Client: The target is a DNA-binding transcriptional regulator of the ArsR family, from Asanoa: MTTMPQPSREQLDISRVLEALSNPIRQRVVAQLAATTDFRFTCGELLPDLPKSTATHHWRMLRDSGVVGVQRNGREFRAALRRDDLDARFPGLLDAVLTAVVPAHTELS

The starting nanobody, numbered sequentially along its chain, is: EVQLVESGGGLVQAGESLRLSCAASGSTSNIMAMGWYRQPPGKQREGVAAILVYGGTSYAESVKGRFAISKANAKNTVYLQMNSLRPEDTAVYYCKVGKVYREYWGQGTQVTVSS

The predicted pose of the binder on its target:
Amino acid sequence: MTTMPQPSREQLDISRVLEALSNPIRQRVVAQLAATTDFRFTCGELLPDLPKSTATHHWRMLRDSGVVGVQRNGREFRAALRRDDLDARFPGLLDAVLTAVVPAHTELS
Amino acid sequence: EVQLVESGGGLVQAGESLRLSCAASGSTSNIMAMGWYRQPPGKQREGVAAILVYGGTSYAESVKGRFAISKANAKNTVYLQMNSLRPEDTAVYYCKVGKVYREYWGQGTQVTVSS
Repeated sequence: MTTMPQPSREQLDISRVLEALSNPIRQRVVAQLAATTDFRFTCGELLPDLPKSTATHHWRMLRDSGVVGVQRNGREFRAALRRDDLDARFPGLLDAVLTAVVPAHTELS
Repeated sequence: EVQLVESGGGLVQAGESLRLSCAASGSTSNIMAMGWYRQPPGKQREGVAAILVYGGTSYAESVKGRFAISKANAKNTVYLQMNSLRPEDTAVYYCKVGKVYREYWGQGTQVTVSS
């Protein structure tokens, strides 16, 4: 299992993080990851309905900003939210974003 | 405030199947994930399976291919189909529901698998 390249905690940059969090697709990924920290989901499981090139773009944005860490295990890529690093560098930022996020198409009725 | 009611546990022989259900009620909007955990005798609670609000699933390696998680959106219910049960699967099984800031746990249901 190999961690994909990512910035260290000290290298996290507010402009890069805000850019990564500015998009509804990436917000959806982050909200799902925030709600279940004990499981690692594949990149495909987190974003199942997108063309490969579009999904690759969103994962690059999340990984390069340091919002998400990705680990490779064979052919699978699994994501986790870097909450501790984000909270240490930017206290309150992730929580404010997540408070504003509302699932667009899902209601468990 | 979410309330969870688990059912479907029991005593079975190795190789048999069980289906666990967990019905969520109360403030169920903004649920982002649902899942199953288990605590074997004398061990830490461990994750078994989870399903995301948008449909993705994840499983512990020890249960892949034998267990299947699913949900019924209209009923706010998550299911765990457990096939080919082994004595090692003996545990108290807990339902968990995750919102962004909160998690809610069921009371647990005992699953005992005898040789």

Consultant: All structures and outcomes here are computed predictions, plausible but unverified by measurement.

Client: Can you assess whether V53S in CDR2 makes this a better or a worse binder?

Consultant: Neither; it is predicted to stay comparable. Valine rests against the target's Q32, while the shorter serine finds no lasting partner, so that nonpolar contact seems to be worth little. The starting design remains the current lead.

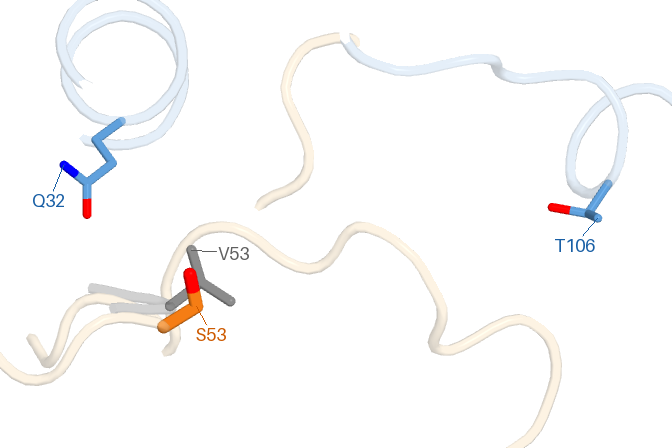
V53S beside target Q32 and T106, with the old side chain gray, the new one orange and target residues blue. Dashes in these pictures mark polar contacts in a single prediction; the text goes by what most predictions agree on, which may be fewer bonds.

Client: Would A33L in CDR1 make the binder better?

Consultant: Probably not; it looks unchanged. Leucine keeps alanine's contact with target T36 and also reaches F41. Elsewhere, the binder's N30 and K99 gain contacts, while its S58 loses a hydrogen bond to the backbone of target R40. There appears to be room for leucine but no net benefit, so alanine stays.

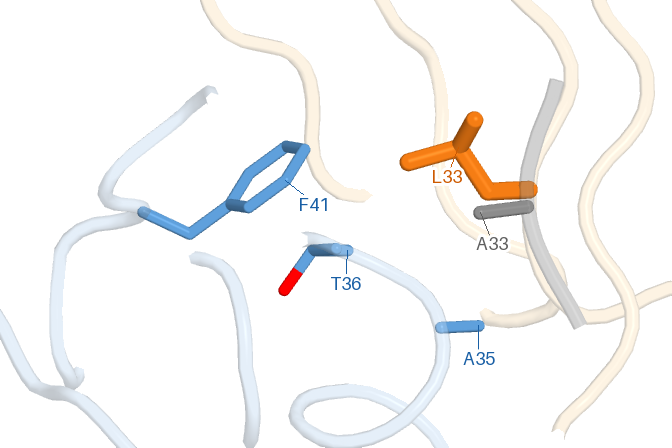
A33L with target A35, T36 and F41.

Client: Does A50R in CDR2 reduce binding to the target?

Consultant: Yes, predicted binding falls sharply. Alanine sits against target F39, and the arginine mutant cannot be placed reliably on the target. A long, charged side chain probably has no room beside that aromatic ring. We keep alanine.

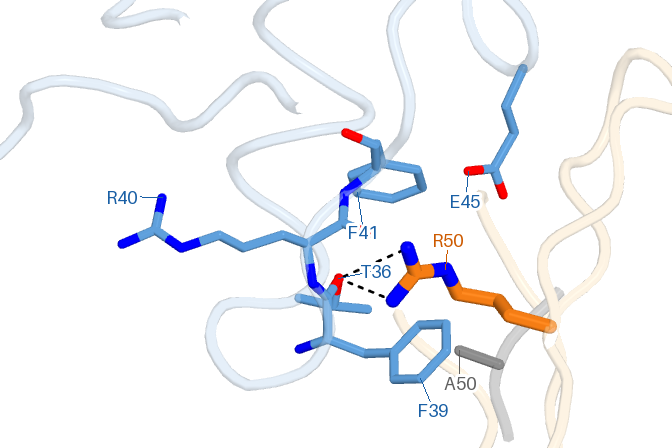
A50R with target T36, F39, R40, F41 and E45.

Client: Is the binder better or worse with M32R in CDR1?

Consultant: Worse, in the prediction. Methionine lies across A31, Q32 and A35 on a target helix, whereas arginine holds only A35. This largely nonpolar patch likely suits a flexible hydrophobic chain better than a charged one, and methionine stays.

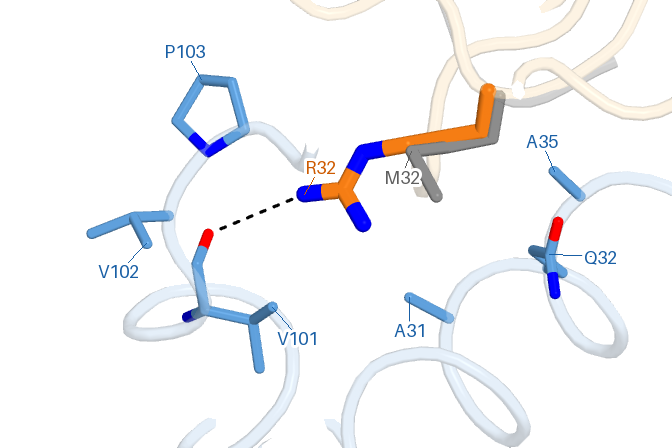
M32R with target A31, Q32, A35 and V101 to P103.

Client: Would I31V in CDR1 improve the binder?

Consultant: Probably not; it looks much the same. Isoleucine touches L108 near the target's C-terminus, and valine, one carbon shorter, loses that contact. It seems to contribute little, and the current lead is unchanged.

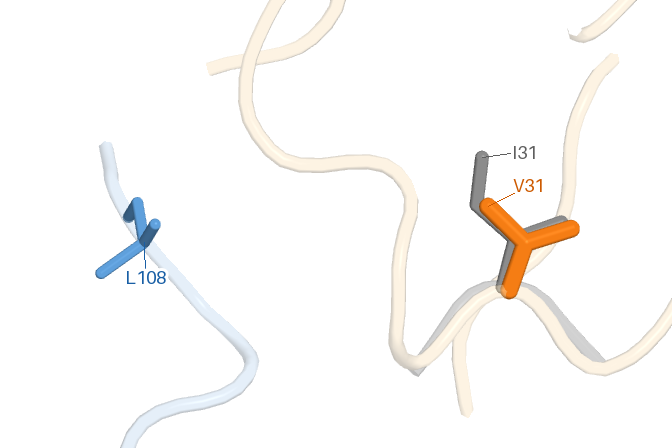
I31V with target L108.

Client: Does G56F in CDR2 weaken binding?

Consultant: Yes, it is predicted to. Glycine only grazes target F41 and E45, and phenylalanine presses against both. But the binder's L52 loses target Q32, and its M32 loses target A35. The ring may gain its contacts by displacing more useful ones, so glycine stays.

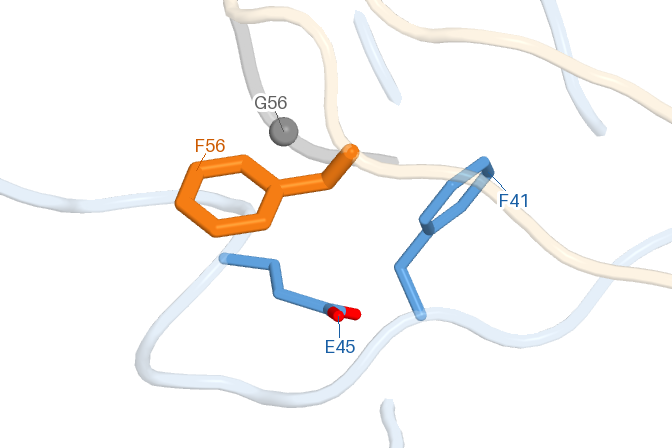
G56F with target F41 and E45.

Client: Does S58I in CDR2 give a better or a worse binder?

Consultant: A far worse one, by prediction. Serine nestles against target F39 and F41 and hydrogen-bonds to the R40 backbone; with isoleucine, no dependable binding arrangement emerges. A33L loses that bond harmlessly, so branched bulk in a tight space is the likelier problem. We keep serine.

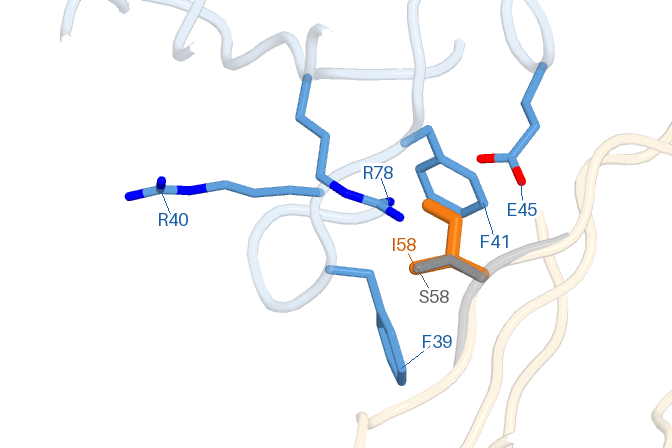
S58I laid onto the earlier design's pose, with target F39, R40, F41, E45 and R78.

Client: Would N30G in CDR1 make the binder better?

Consultant: Probably not; it looks unchanged. Asparagine skims target V102 and P103, and glycine is just as loosely associated with V102 and T106. The side chain appears dispensable, but removing it gains nothing, so the current lead stands.

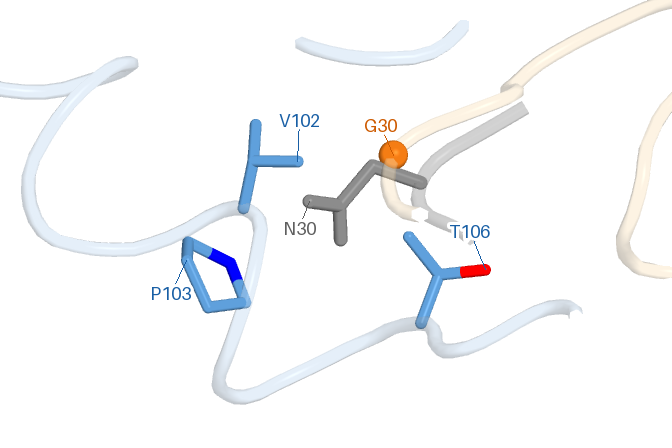
N30G with target V102, P103 and T106.

Client: Does N30R reduce binding?

Consultant: No, predicted binding holds. In place of asparagine's glancing contacts, arginine hydrogen-bonds to the backbone of target T99 and V101. Such bonds at the rim may scarcely repay the cost of displacing water and immobilizing a long side chain. Position 30 seems tolerant, and asparagine stays.

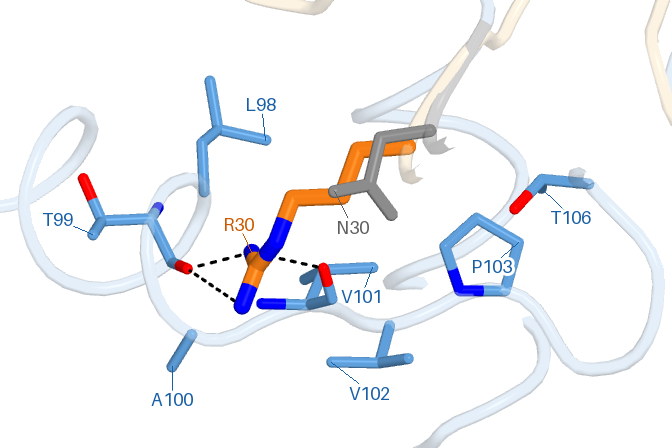
N30R with the target stretch from L98 to P103, and T106.

Client: Can you assess whether G56Y makes a better or a worse binder?

Consultant: A much worse one is predicted. Where glycine fits lightly beside target F41 and E45, tyrosine leaves the complex without a trustworthy geometry. As with phenylalanine, the ring may crowd the interface, or the loop may need glycine's backbone freedom. The current lead keeps glycine.

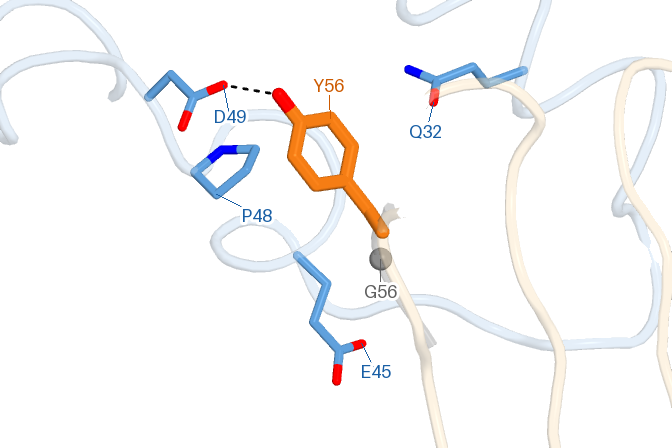
G56Y with target Q32, E45, P48 and D49.

Client: Would T57I in CDR2 improve the binder?

Consultant: Probably not; it looks comparable. Both side chains only brush target F41 and E45, so the added hydrophobic surface apparently goes unused. The binder's S58 again loses its bond to target R40 at no evident cost. Threonine stays.

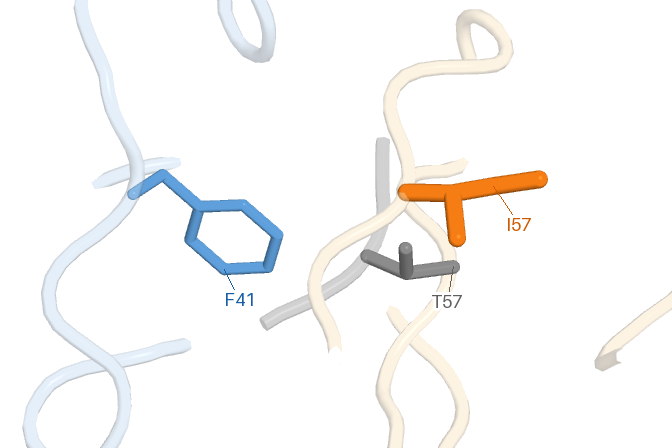
T57I with target F41.

Client: Does Y101F in CDR3 reduce binding?

Consultant: No, it increases predicted binding. Tyrosine lies against D95 and L98 on a target helix; phenylalanine keeps both and adds T99. The binder's N30 also settles against target V102, while its S58 loses the bond to target R40. Dropping the hydroxyl plausibly lets the ring sit closer without having to strip water from a polar group. This mutant becomes the current lead.

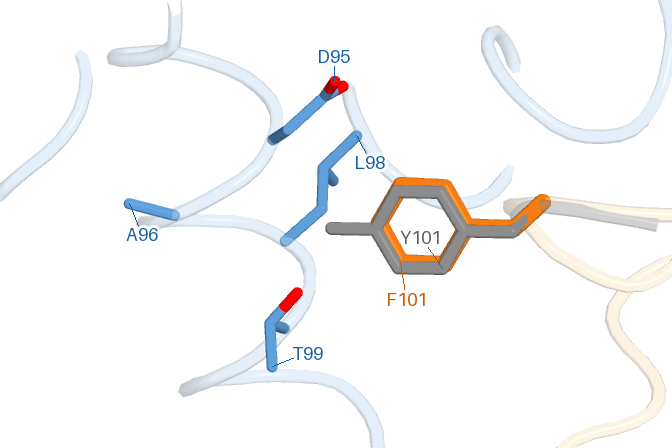
Y101F with target D95, A96, L98 and T99.

Client: With Y101F in place, does G98D in CDR3 make a better or a worse binder?

Consultant: Neither; the prediction is comparable. Aspartate firms up glycine's faint contact with target A35, though alanine offers its charge no partner. The binder's Y54 and S58 gain hydrogen bonds to the target backbone, but its V53 loses contact with target Q32 and its Y54 loses the bond there. These changes may cancel, and the replacement is not kept.

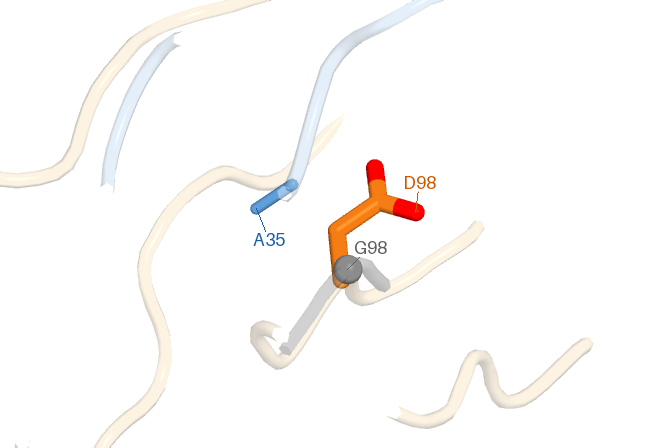
G98D with target A35.

Client: Would L52E in CDR2 make the binder better?

Consultant: Probably not; it looks far worse. Leucine fits among target Q32, F41 and L46, and the glutamate mutant has no convincing placement. Burying a negative charge against hydrophobic side chains, close to the target's acidic E45, is likely costly. We keep leucine.

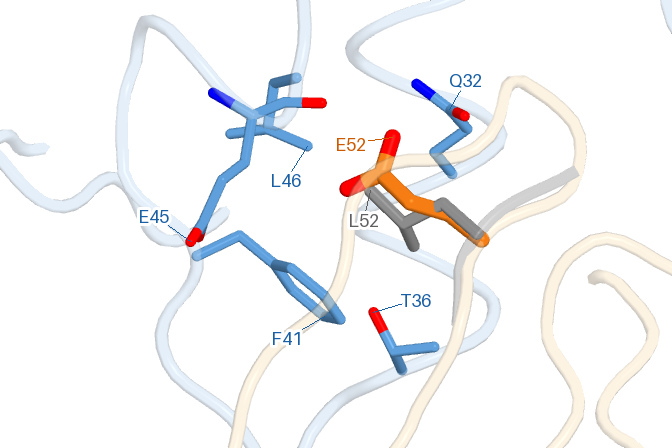
L52E laid onto the earlier design's pose, with target Q32, T36, F41, E45 and L46.

Client: Does G56V weaken binding?

Consultant: Yes, greatly, according to the prediction. Valine meets target E45 and P48, but the binder's L52 loses target L46, its V53 loses target Q32, and its Y54 loses the hydrogen bond to Q32. Together with the aromatic mutants, this suggests that even moderate bulk here unsettles CDR2. Glycine stays.

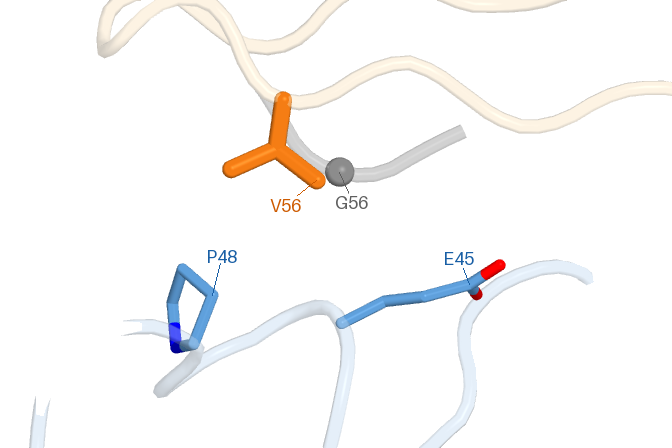
G56V with target E45 and P48.

Client: Is the binder better or worse with Y54T in CDR2?

Consultant: Better, by prediction. Tyrosine leans on target R28 and Q32, with a backbone hydrogen bond to Q32. Threonine gives up the ring's contacts and hydrogen-bonds to Q32 through its side chain, and the binder's S58 regains its bond to target R40. A compact hydroxyl-bearing residue may suit the glutamine's amide better than a large ring does. The current lead is now Y101F+Y54T.

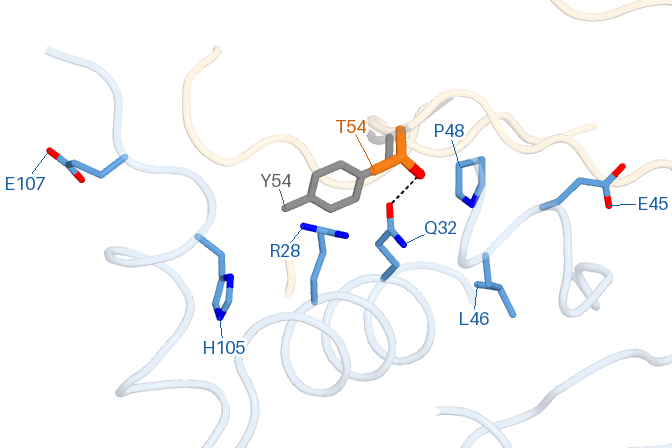
Y54T with target R28, Q32, E45, L46, P48, H105 and E107.

Client: Would L52M improve the binder?

Consultant: Probably not; it looks much worse. Methionine keeps leucine's contacts with target Q32, F41 and L46 and adds T36, so the contacts do not explain the drop. Since glutamate also fares badly, the site may need leucine's branched shape as well as its hydrophobicity. Leucine stays.

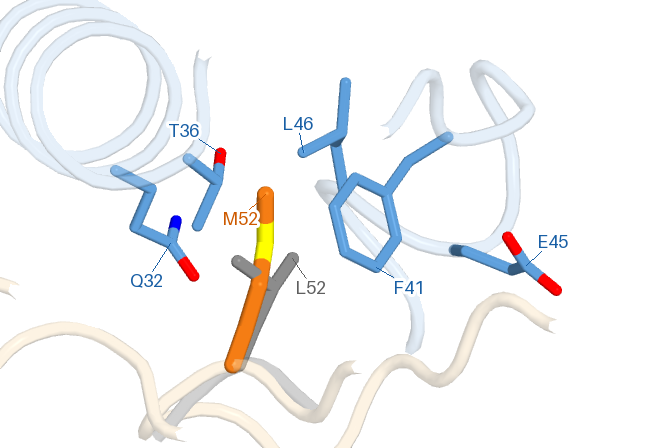
L52M with target Q32, T36, F41, E45 and L46.

Client: Does V53N reduce binding?

Consultant: No, predicted binding rises markedly. In the current lead, valine is only just in reach of target Q32, whereas asparagine hydrogen-bonds to it. The gain comes even though the binder's K96 loses its salt bridge to target D38 and its N30 leaves target V102. Serine, on the starting design, makes no such bond, so asparagine's longer reach and amide group probably matter more than polarity alone. This replacement is kept.

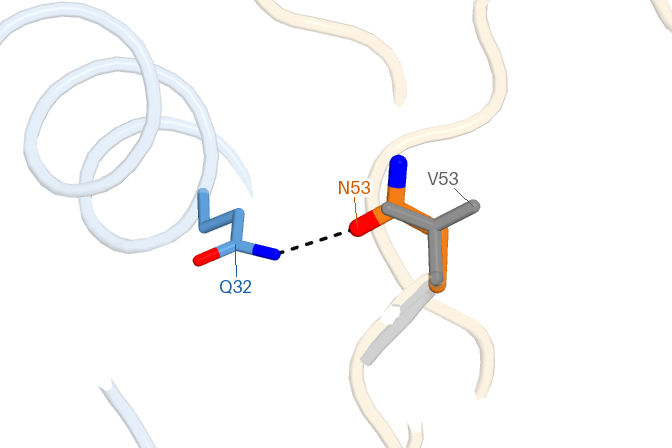
V53N with target Q32.

Client: Which design is best overall?

Consultant: V53N+Y54T+Y101F, which is predicted to bind far better than the start and has a confidently modelled interface. Its sequence is: EVQLVESGGGLVQAGESLRLSCAASGSTSNIMAMGWYRQPPGKQREGVAAILNTGGTSYAESVKGRFAISKANAKNTVYLQMNSLRPEDTAVYYCKVGKVFREYWGQGTQVTVSS

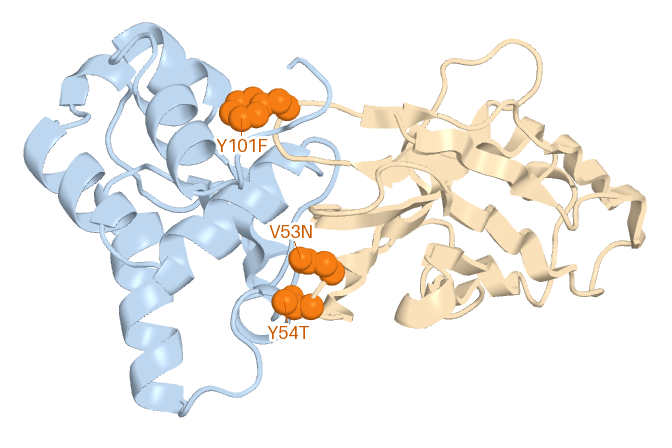
The final complex, with the target pale blue, the binder pale orange and the side chains of V53N+Y54T+Y101F as orange spheres.

Client: What does this target want from a binder?

Consultant: The predictions favor compact hydrogen-bonding side chains around target Q32, supplied by the binder's N53 and T54. They favor hydrophobic residues of the right shape nearby: binder L52 against target F41 and L46, and binder M32 along target A31 to A35. On the helix bearing target D95, L98 and T99, they prefer phenylalanine to tyrosine at binder position 101.

Around target F39, F41 and E45, they favor keeping the binder's A50, G56 and S58 small. The binder's Y37 and V100 also contact the target in both the starting and final designs, but no replacement tests them. Binder positions 30, 31, 33, 57 and 98 tolerate the replacements tried without gaining from them.

The predictions argue against charge at binder positions 32, 50 and 52, bulk at 56 and 58, and even methionine at 52. Extra contacts alone are a poor guide, since several mutants add them and are predicted to bind no better, or worse.